The target was a YCII-related domain-containing protein from Aliiroseovarius, possibly a single domain of it.

Target sequence: MPRFYMAYHMDQTGAEQAGSDPDVQSQRQARFQQWMQRYAAVLLVPMQPLGPQWTISDDGAQEGFAGSMMGYSILEAPDLETAKTIAADCPFCEIGNLQLAQMVELPAPPKTTA

Starting nanobody (VHH), numbered sequentially along the chain: QVQLVESGGGVVQPGRSLRLSCAASGSISSFFLMGWYRQAPGKQRELVASIAVGDGSTNYADSVKGRFTISRDNSKNTMYLQMNSLKPEDTAVYYCYALDQAALRYLLGGKPYYWGQGTQVTVSS

In silico complex, binder last:
Amino acid sequence: MPRFYMAYHMDQTGAEQAGSDPDVQSQRQARFQQWMQRYAAVLLVPMQPLGPQWTISDDGAQEGFAGSMMGYSILEAPDLETAKTIAADCPFCEIGNLQLAQMVELPAPPKTTA
Amino acid sequence: QVQLVESGGGVVQPGRSLRLSCAASGSISSFFLMGWYRQAPGKQRELVASIAVGDGSTNYADSVKGRFTISRDNSKNTMYLQMNSLKPEDTAVYYCYALDQAALRYLLGGKPYYWGQGTQVTVSS
């Protein structure tokens, strides 16, 4: 079964909404829980929040990352169109956007893998 | 674990200025968004101003645009609200808040934001 990486990107308007109205926040939380339950059989990682991001290069380490990675899911779907449908049903689209990519399957490692 | 502490409130006459401070016990670089809310007696809490940690984008309530300025000093782990041309309708308890960079955990039932205890601002003659 193909696997898909789904990245969560929150915008400033969405972040302000999340902080400003507890009732809207609770309703979105409940709908997100329902989304996870609806797709529980295909959500290998239902949603993993991420902390502060770092950019590491030969120039050293810098806190931050263009496009801010807030979290991710990993899901199984028979094809990209099915994965897009699952992503489009996610309530997070109300406060940000989702970036979806199929995970490339790698060849099996050599017999003496480390 | 992170604590936010407001200071700088007080009683002032209309047309005067105040500067509020919000000191954090930890690095403010760990937040996605910081800002100020206010609540007058018998009113709902309202957003006053916010600042995004990443690109420094600001947002202001219409009632304070042109009079209030939000800023931050990462070296002091402090956010500020400069309040100029104060009016009686600005009278409220002012709360600073911060949204954690792990903000998505609120979708799992967590509370990824922090609130201060509040500081009173009173504008009267």
């Amino acid at each position: 079964m193909p696997r898909f990486y789904m990245a969560y990107h929150m915008d400033q308007t969405g972040a302000e909404q999340a902080g400003s109205d507890p009732d809207v926040q609770s309703q979105r939380q409940a709908r997100f829980q329902q989304w996870m339950q609806r797709y529980a059989a295909v959500l290998l990682v239902p949603m993993q929040p991420l902390g502060p991001q770092w950019t590491i290069s030969d120039d050293g380490a810098q806190e931050g990352f263009a496009g801010s990675m807030m979290g991710y899911s990993i899901l199984e779907a028979p094809d990209l169109e099915t994965a897009k449908t699952i992503a489009a049903d996610c309530p997070f689209c109300e406060i940000g956007n989702l970036q979806l990519a199929q995970m490339v399957e790698l060849p099996a490692p050599p017999k003496t893998t480390a | 674990q992170v604590q936010l502490v407001e200071s700088g409130g007080g009683v002032v006459q209309p047309g005067r200025s105040l500067r509020l401070s919000c000191a954090a016990s930890g690095s403010i670089s760990s937040f996605f968004l910081m800002g100020w809310y206010r609540q007058a007696p018998g009113k709902q809490r309202e957003l006053v101003a916010s600042i995004a940690v990443g690109d420094g984008s600001t947002n202001y309530a219409d009632s304070v645009k042109g009079r209030f300025t939000i800023s931050r000093d990462n070296s002091k782990n402090t956010m500020y609200l400069q309040m100029n041309s104060l009016k009686p309708e600005d009278t409220a308890v002012y709360y600073c808040y911060a949204l954690d960079q792990a903000a998505l955990r609120y979708l799992l039932g967590g509370k990824p934001y922090y609130w201060g205890q509040g500081t009173q601002v009173t504008v009267s003659s």

All structures and binding outcomes described here were predicted by computer, and none was measured experimentally.

## Mutant 1: G109->R

The substitution G109->R in CDR3 gave a poorer predicted binder than the starting design, which served as the parent. The glycine had only grazed target Q29, and the mutant could not be placed reliably on the target. Arginine adds bulk and charge and restricts the backbone, any of which might have disturbed the loop.

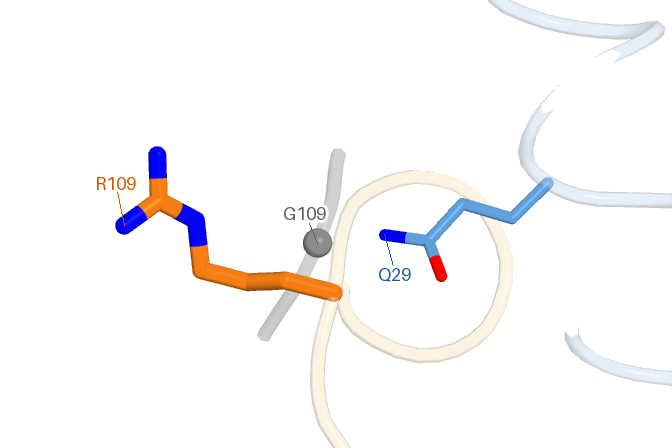
G109->R near target Q29, with the old side chain in gray, the new one in orange and the target in blue. Each close-up shows one of several predicted models, with close polar atoms joined by dashes; the discussion ignores those that don't recur across predictions.

## Mutant 2: L107->R

With L107->R, also in CDR3, binding was predicted to be weaker. The leucine had packed against target R28, F32 and M47, while its backbone hydrogen-bonded to Q33. No dependable complex emerged for the mutant, but a positive charge would plausibly be unwelcome beside two hydrophobic residues and another arginine.

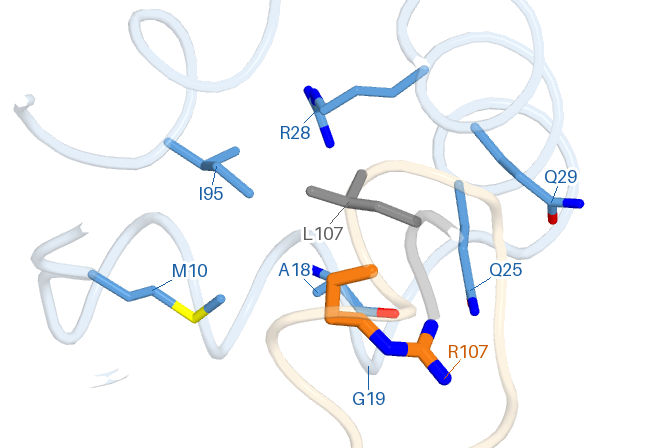
L107->R overlaid on the parent's pose, near target Q25, R28, Q29 and I95.

## Mutant 3: N59->Q

In CDR2, N59->Q was inferior to the parent by the score. The asparagine had formed a hydrogen bond with target E16. Glutamine carries the same amide one carbon farther out, which may have spoiled that geometry, although the mutant's pose was too uncertain to tell.

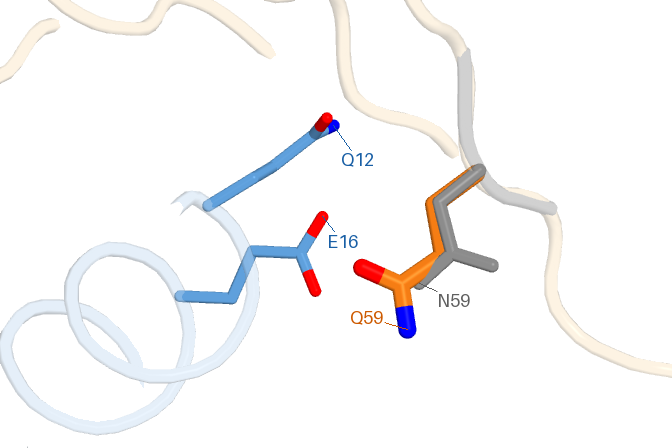
N59->Q overlaid on the parent's pose, beside target Q12 and E16.

## Mutant 4: L107->Q

The L107->Q mutant was predicted to bind more weakly, and its position on the target was uncertain. Glutamine is neutral, so charge alone was unlikely to explain both results at this site. More probably, each polar replacement gave up the leucine's hydrophobic packing against target F32 and M47.

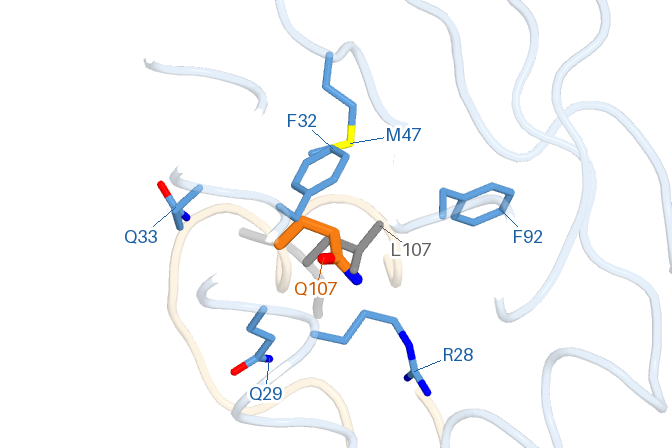
L107->Q among target R28, F32, Q33 and M47.

## Mutant 5: A103->P

Introducing A103->P in CDR3 produced a better predicted binder, which became the parent. Alanine had scarcely reached target M70, whereas the proline ring packed against both M10 and M70. Proline offers more nonpolar surface to these methionines and may also have stiffened the loop. Those benefits apparently outweighed the contacts that binder F32, L33 and L104 lost with target M10, A15 and P49, respectively.

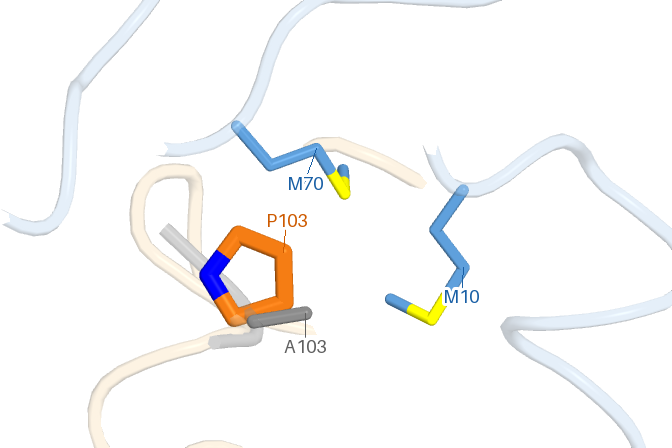
A103->P beside target M10 and M70.

## Mutant 6: S57->K and R105->L

Combining S57->K in CDR2 with R105->L in CDR3 was superior by the score, and both were carried forward. Where serine had only brushed target Q12, K57 hydrogen-bonded to it through the backbone. L105 packed on target P49 as the arginine had, perhaps suiting that nonpolar ring better. Elsewhere, binder L33 gained contact with target E16, and binder S50 lost a backbone hydrogen bond to Q12. Neither substitution was tested alone, so the credit could not be divided.

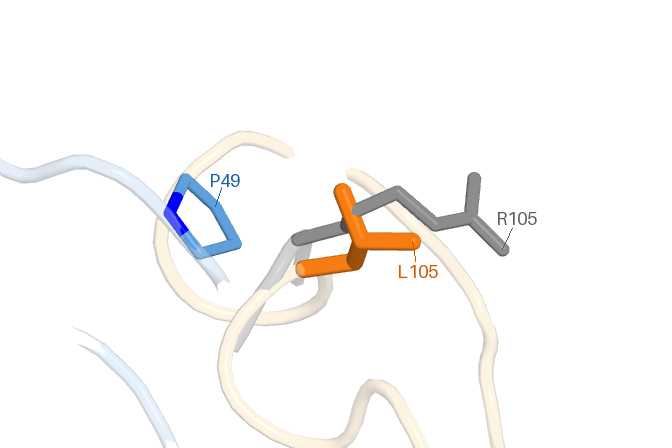
R105->L next to target P49.

## Mutant 7: A52->L

The CDR2 mutant A52->L was predicted to bind more tightly and became the next parent. Alanine had made only marginal contact with target Q12 and F65. Leucine packed against Q12, probably filling space that a methyl group left empty. More distant contacts also appeared: binder F32 regained target M10, L104 reached target G71, and L107 reached target F92.

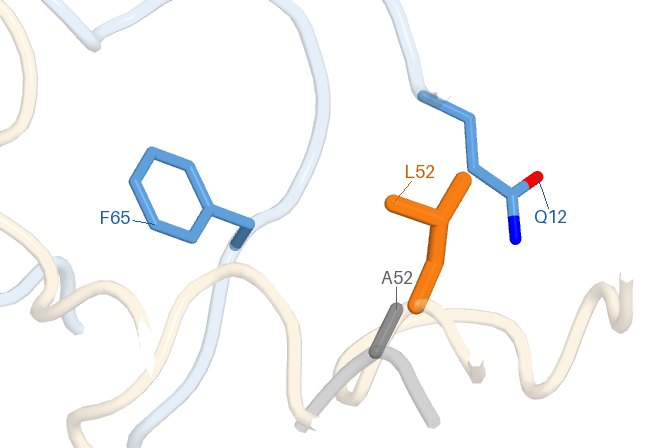
A52->L near target Q12 and F65.

## Mutant 8: F32->Y and L52->I

Together, F32->Y in CDR1 and L52->I in CDR2 made a better predicted binder, and both were retained. The tyrosine kept the phenylalanine's packing on target A15, F65 and M70, but met M10 through a hydrogen bond to its backbone. A hydroxyl can anchor an aromatic ring in this way when a polar partner lies at the edge of a hydrophobic patch. I52 packed on target Q12 as leucine had, and binder Y106 gained contact with M10. The new hydrogen bond was a plausible source of the gain, but it was not isolated.

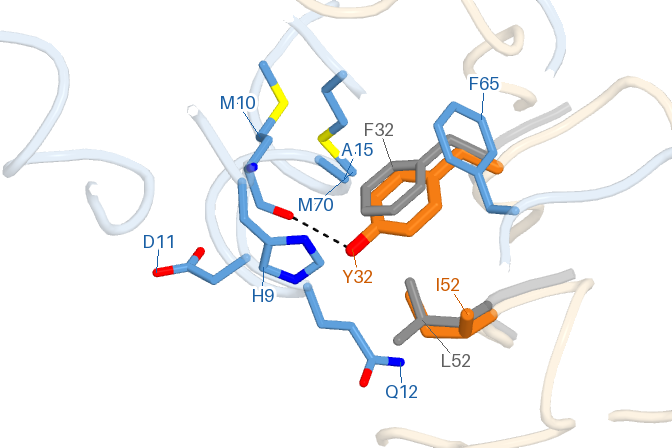
F32->Y and L52->I with target M10, Q12, A15, F65 and M70.

## Mutant 9: L108->S and G109->Y

The CDR3 pair L108->S and G109->Y was far inferior to the parent by the score. L108 had packed on target F32, M47 and P49, while the small, polar serine merely skimmed Q33 and M47. Y109 packed against target Q29 and Q33, and binder Y106 gained a backbone hydrogen bond to Q29. However, binder L107 lost target M47, and L33 lost target Q12. The new contacts with polar residues seemed a poor exchange for hydrophobic packing, though replacing the glycine may itself have been costly.

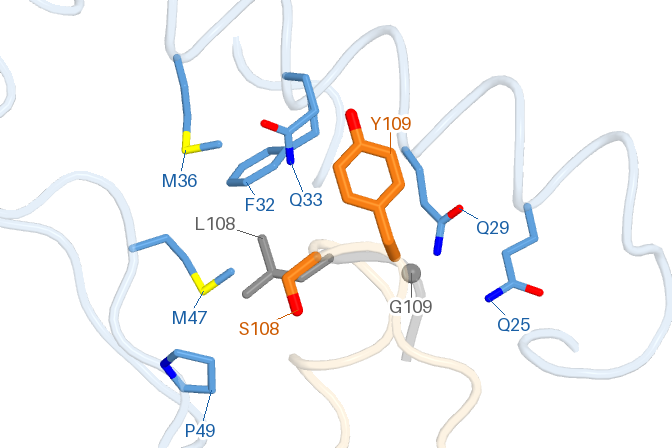
L108->S and G109->Y near target Q29, F32, Q33, M47 and P49.

## Mutant 10: L108->I

Predicted binding was essentially unchanged by L108->I, and the parent kept its leucine. Isoleucine made only light contact with target Q29, F32, M47 and P49, the last three of which leucine had packed against. That looser fit carried no evident penalty, suggesting that hydrophobic character mattered more here than exact shape.

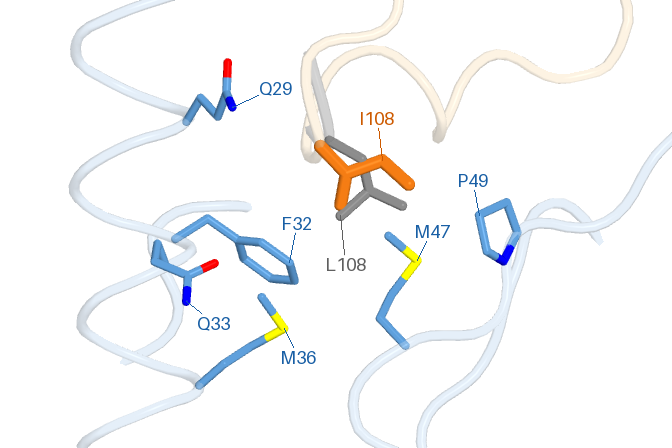
L108->I facing target Q29, F32, M47 and P49.

## Mutant 11: L107->N and Y113->Q

A mutant carrying L107->N and Y113->Q, both in CDR3, was predicted to bind much more weakly. In the parent, L107 packed on target F32, M47 and F92, while Y113 lay against target A18 and G19 and hydrogen-bonded to Q25. The mutant yielded no trustworthy pose. The result agreed with the earlier polar substitutions at 107, but removing the tyrosine could also have contributed.

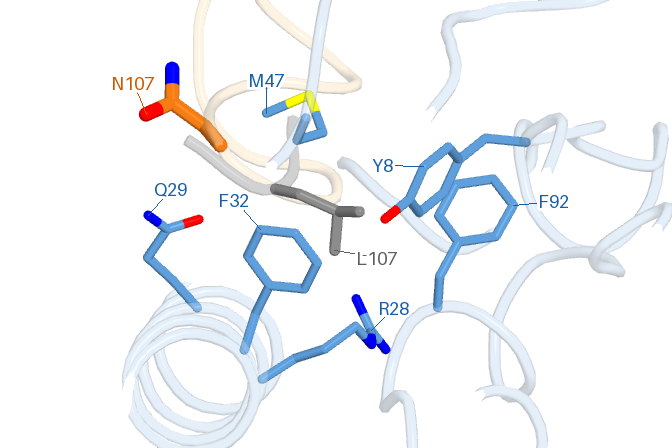
L107->N near target F32, M47 and F92.

## Mutant 12: I52->Y and G54->M

Pairing I52->Y with G54->M in CDR2 gave a much poorer predicted binder. Locally, contacts increased: Y52 kept the packing on target Q12 and hydrogen-bonded to its backbone, and M54 packed on target E63 and G64, where glycine had only grazed F65. Binder W115 also reached target S20. Yet binder Y106, G110 and Y113 all lost their hydrogen bonds to target Q25. The added bulk may have shifted the nanobody enough to loosen CDR3.

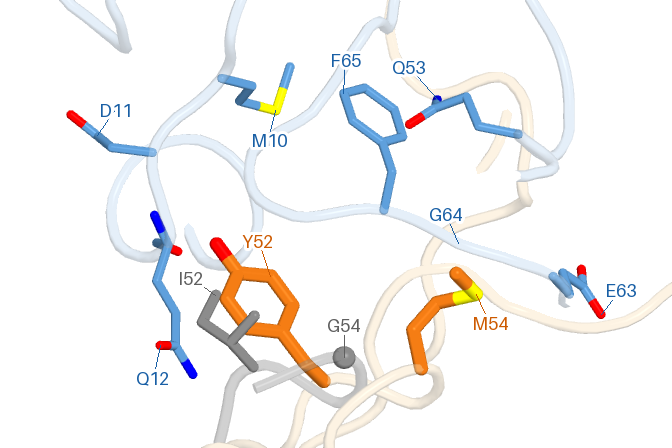
I52->Y and G54->M near target Q12, E63, G64 and F65.

## Mutant 13: Y106->A

The CDR3 substitution Y106->A was inferior by the score. The tyrosine had packed on target M10, A18, Q25 and I95, with a hydrogen bond to R28 and another from its backbone to Q25. Alanine retained only a faint contact with target Q29, and binder G110 and Y113 lost their bonds to Q25 as well. New contacts from binder Y37, L99 and W115 to target A18 or S20 did not compensate. The ring probably both filled its site and supported the surrounding loop.

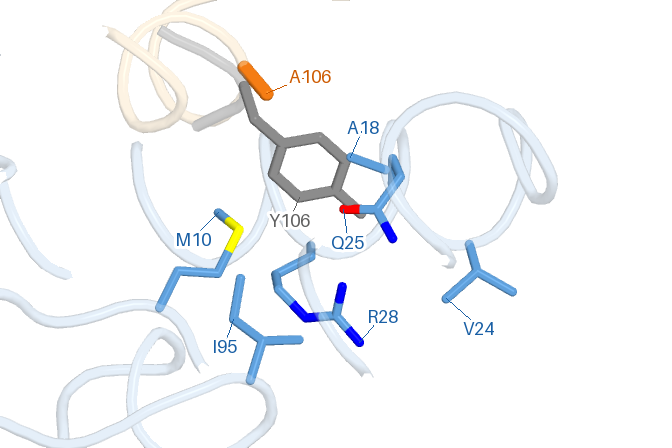
Y106->A among target M10, A18, Q25, R28 and I95.

## Mutant 14: I52->A

Restoring the original alanine with I52->A led to far weaker predicted binding. Packing on target Q12 dwindled to a slight touch. In CDR3, L104 lost target P49, and Y106 lost target A18 and its backbone bond to Q25. Together with A52->L, this single substitution suggested that a medium-sized aliphatic side chain here helped seat the whole interface.

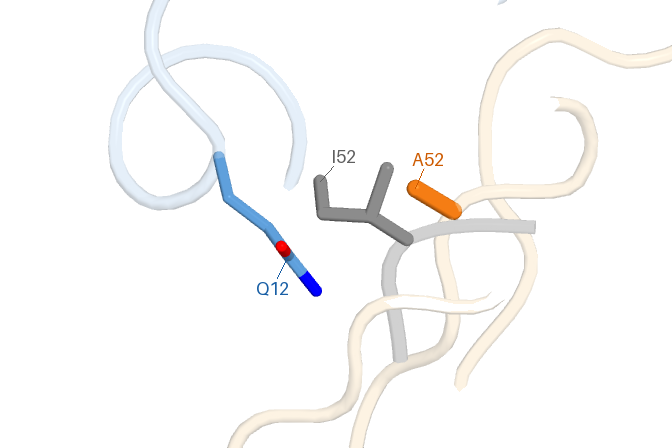
I52->A beside target Q12.

## Mutant 15: A102->I and L104->F

With A102->I and L104->F in CDR3, the mutant was a far poorer predicted binder. Like the alanine, I102 stayed at the margin of target L50 and G51. F104 kept the leucine's contacts with target Y8, M47, P49, M70, G71 and F92, and added Q48. Although binder W115 gained target S20, binder L33, L105 and Y106 lost target Q12, P49 and M10, respectively. The ring may have been too large for this pocket, but the effect of I102 could not be separated from it.

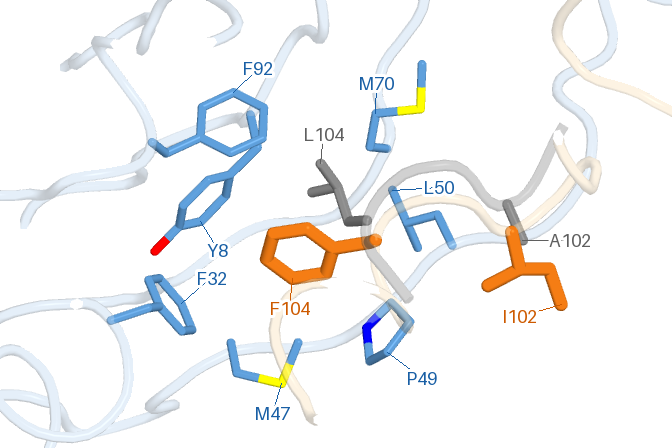
A102->I and L104->F with target Y8, M47, P49, L50, M70 and F92.

## Mutant 16: Q101->G and L104->A

The CDR3 substitutions Q101->G and L104->A together proved inferior to the parent by the score. Glutamine had packed on target P52, whereas glycine barely reached it and nearby L50, G51 and F65. A104 still met target M47 and P49 but lost Y8, M70, G71 and F92. Binder S30 picked up P52, while Y106 lost its backbone bond to target Q25. An underfilled pocket was a likely cause, as was greater loop flexibility from the glycine.

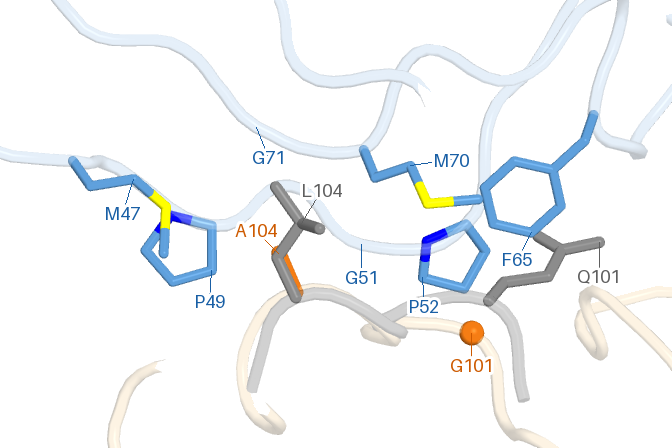
Q101->G and L104->A near target M47, P49, P52, M70 and G71.

## What the predictions favored

The best design was mutant 8, which differed from the start by F32->Y, A52->I, S57->K, A103->P and R105->L. It had a confidently modelled interface and was predicted to bind far more tightly than the starting nanobody.

Final sequence: QVQLVESGGGVVQPGRSLRLSCAASGSISSFYLMGWYRQAPGKQRELVASIIVGDGKTNYADSVKGRFTISRDNSKNTMYLQMNSLKPEDTAVYYCYALDQAPLLYLLGGKPYYWGQGTQVTVSS

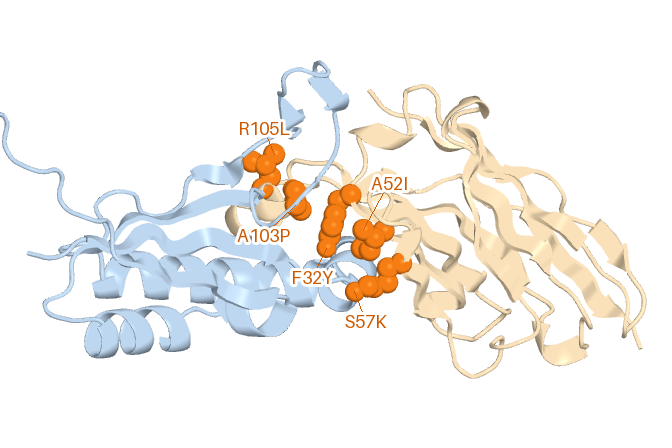
The final complex, with the target in pale blue, the binder in pale orange and the side chains that differ from the start as orange spheres.

The predictions favored a largely hydrophobic CDR3: proline at 103 against target M10 and M70, leucine at 104 in the pocket around target Y8, M70 and F92, and leucine at 107 against target F32, M47 and F92. Position 108 accepted leucine or isoleucine. Tyrosine at 106 supplied both packing and hydrogen bonding, and joined binder G110 and Y113 in holding target Q25.

Outside CDR3, the models favored leucine or isoleucine at 52 against target Q12, and asparagine at 59 for the bond to target E16. Y32, K57 and L105 belonged to the best design, although each was introduced only as part of a pair.

The predictions argued against polar residues at 107, alanine at 52 or 106, glutamine at 59 and arginine at 109. Evidence from double mutants also cautioned against resizing L104, crowding CDR2, replacing Y113, or combining serine at 108 with tyrosine at 109. Extra local contacts brought no predicted benefit when they came with the loss of hydrophobic packing in CDR3 or of the hydrogen bonds to target Q25.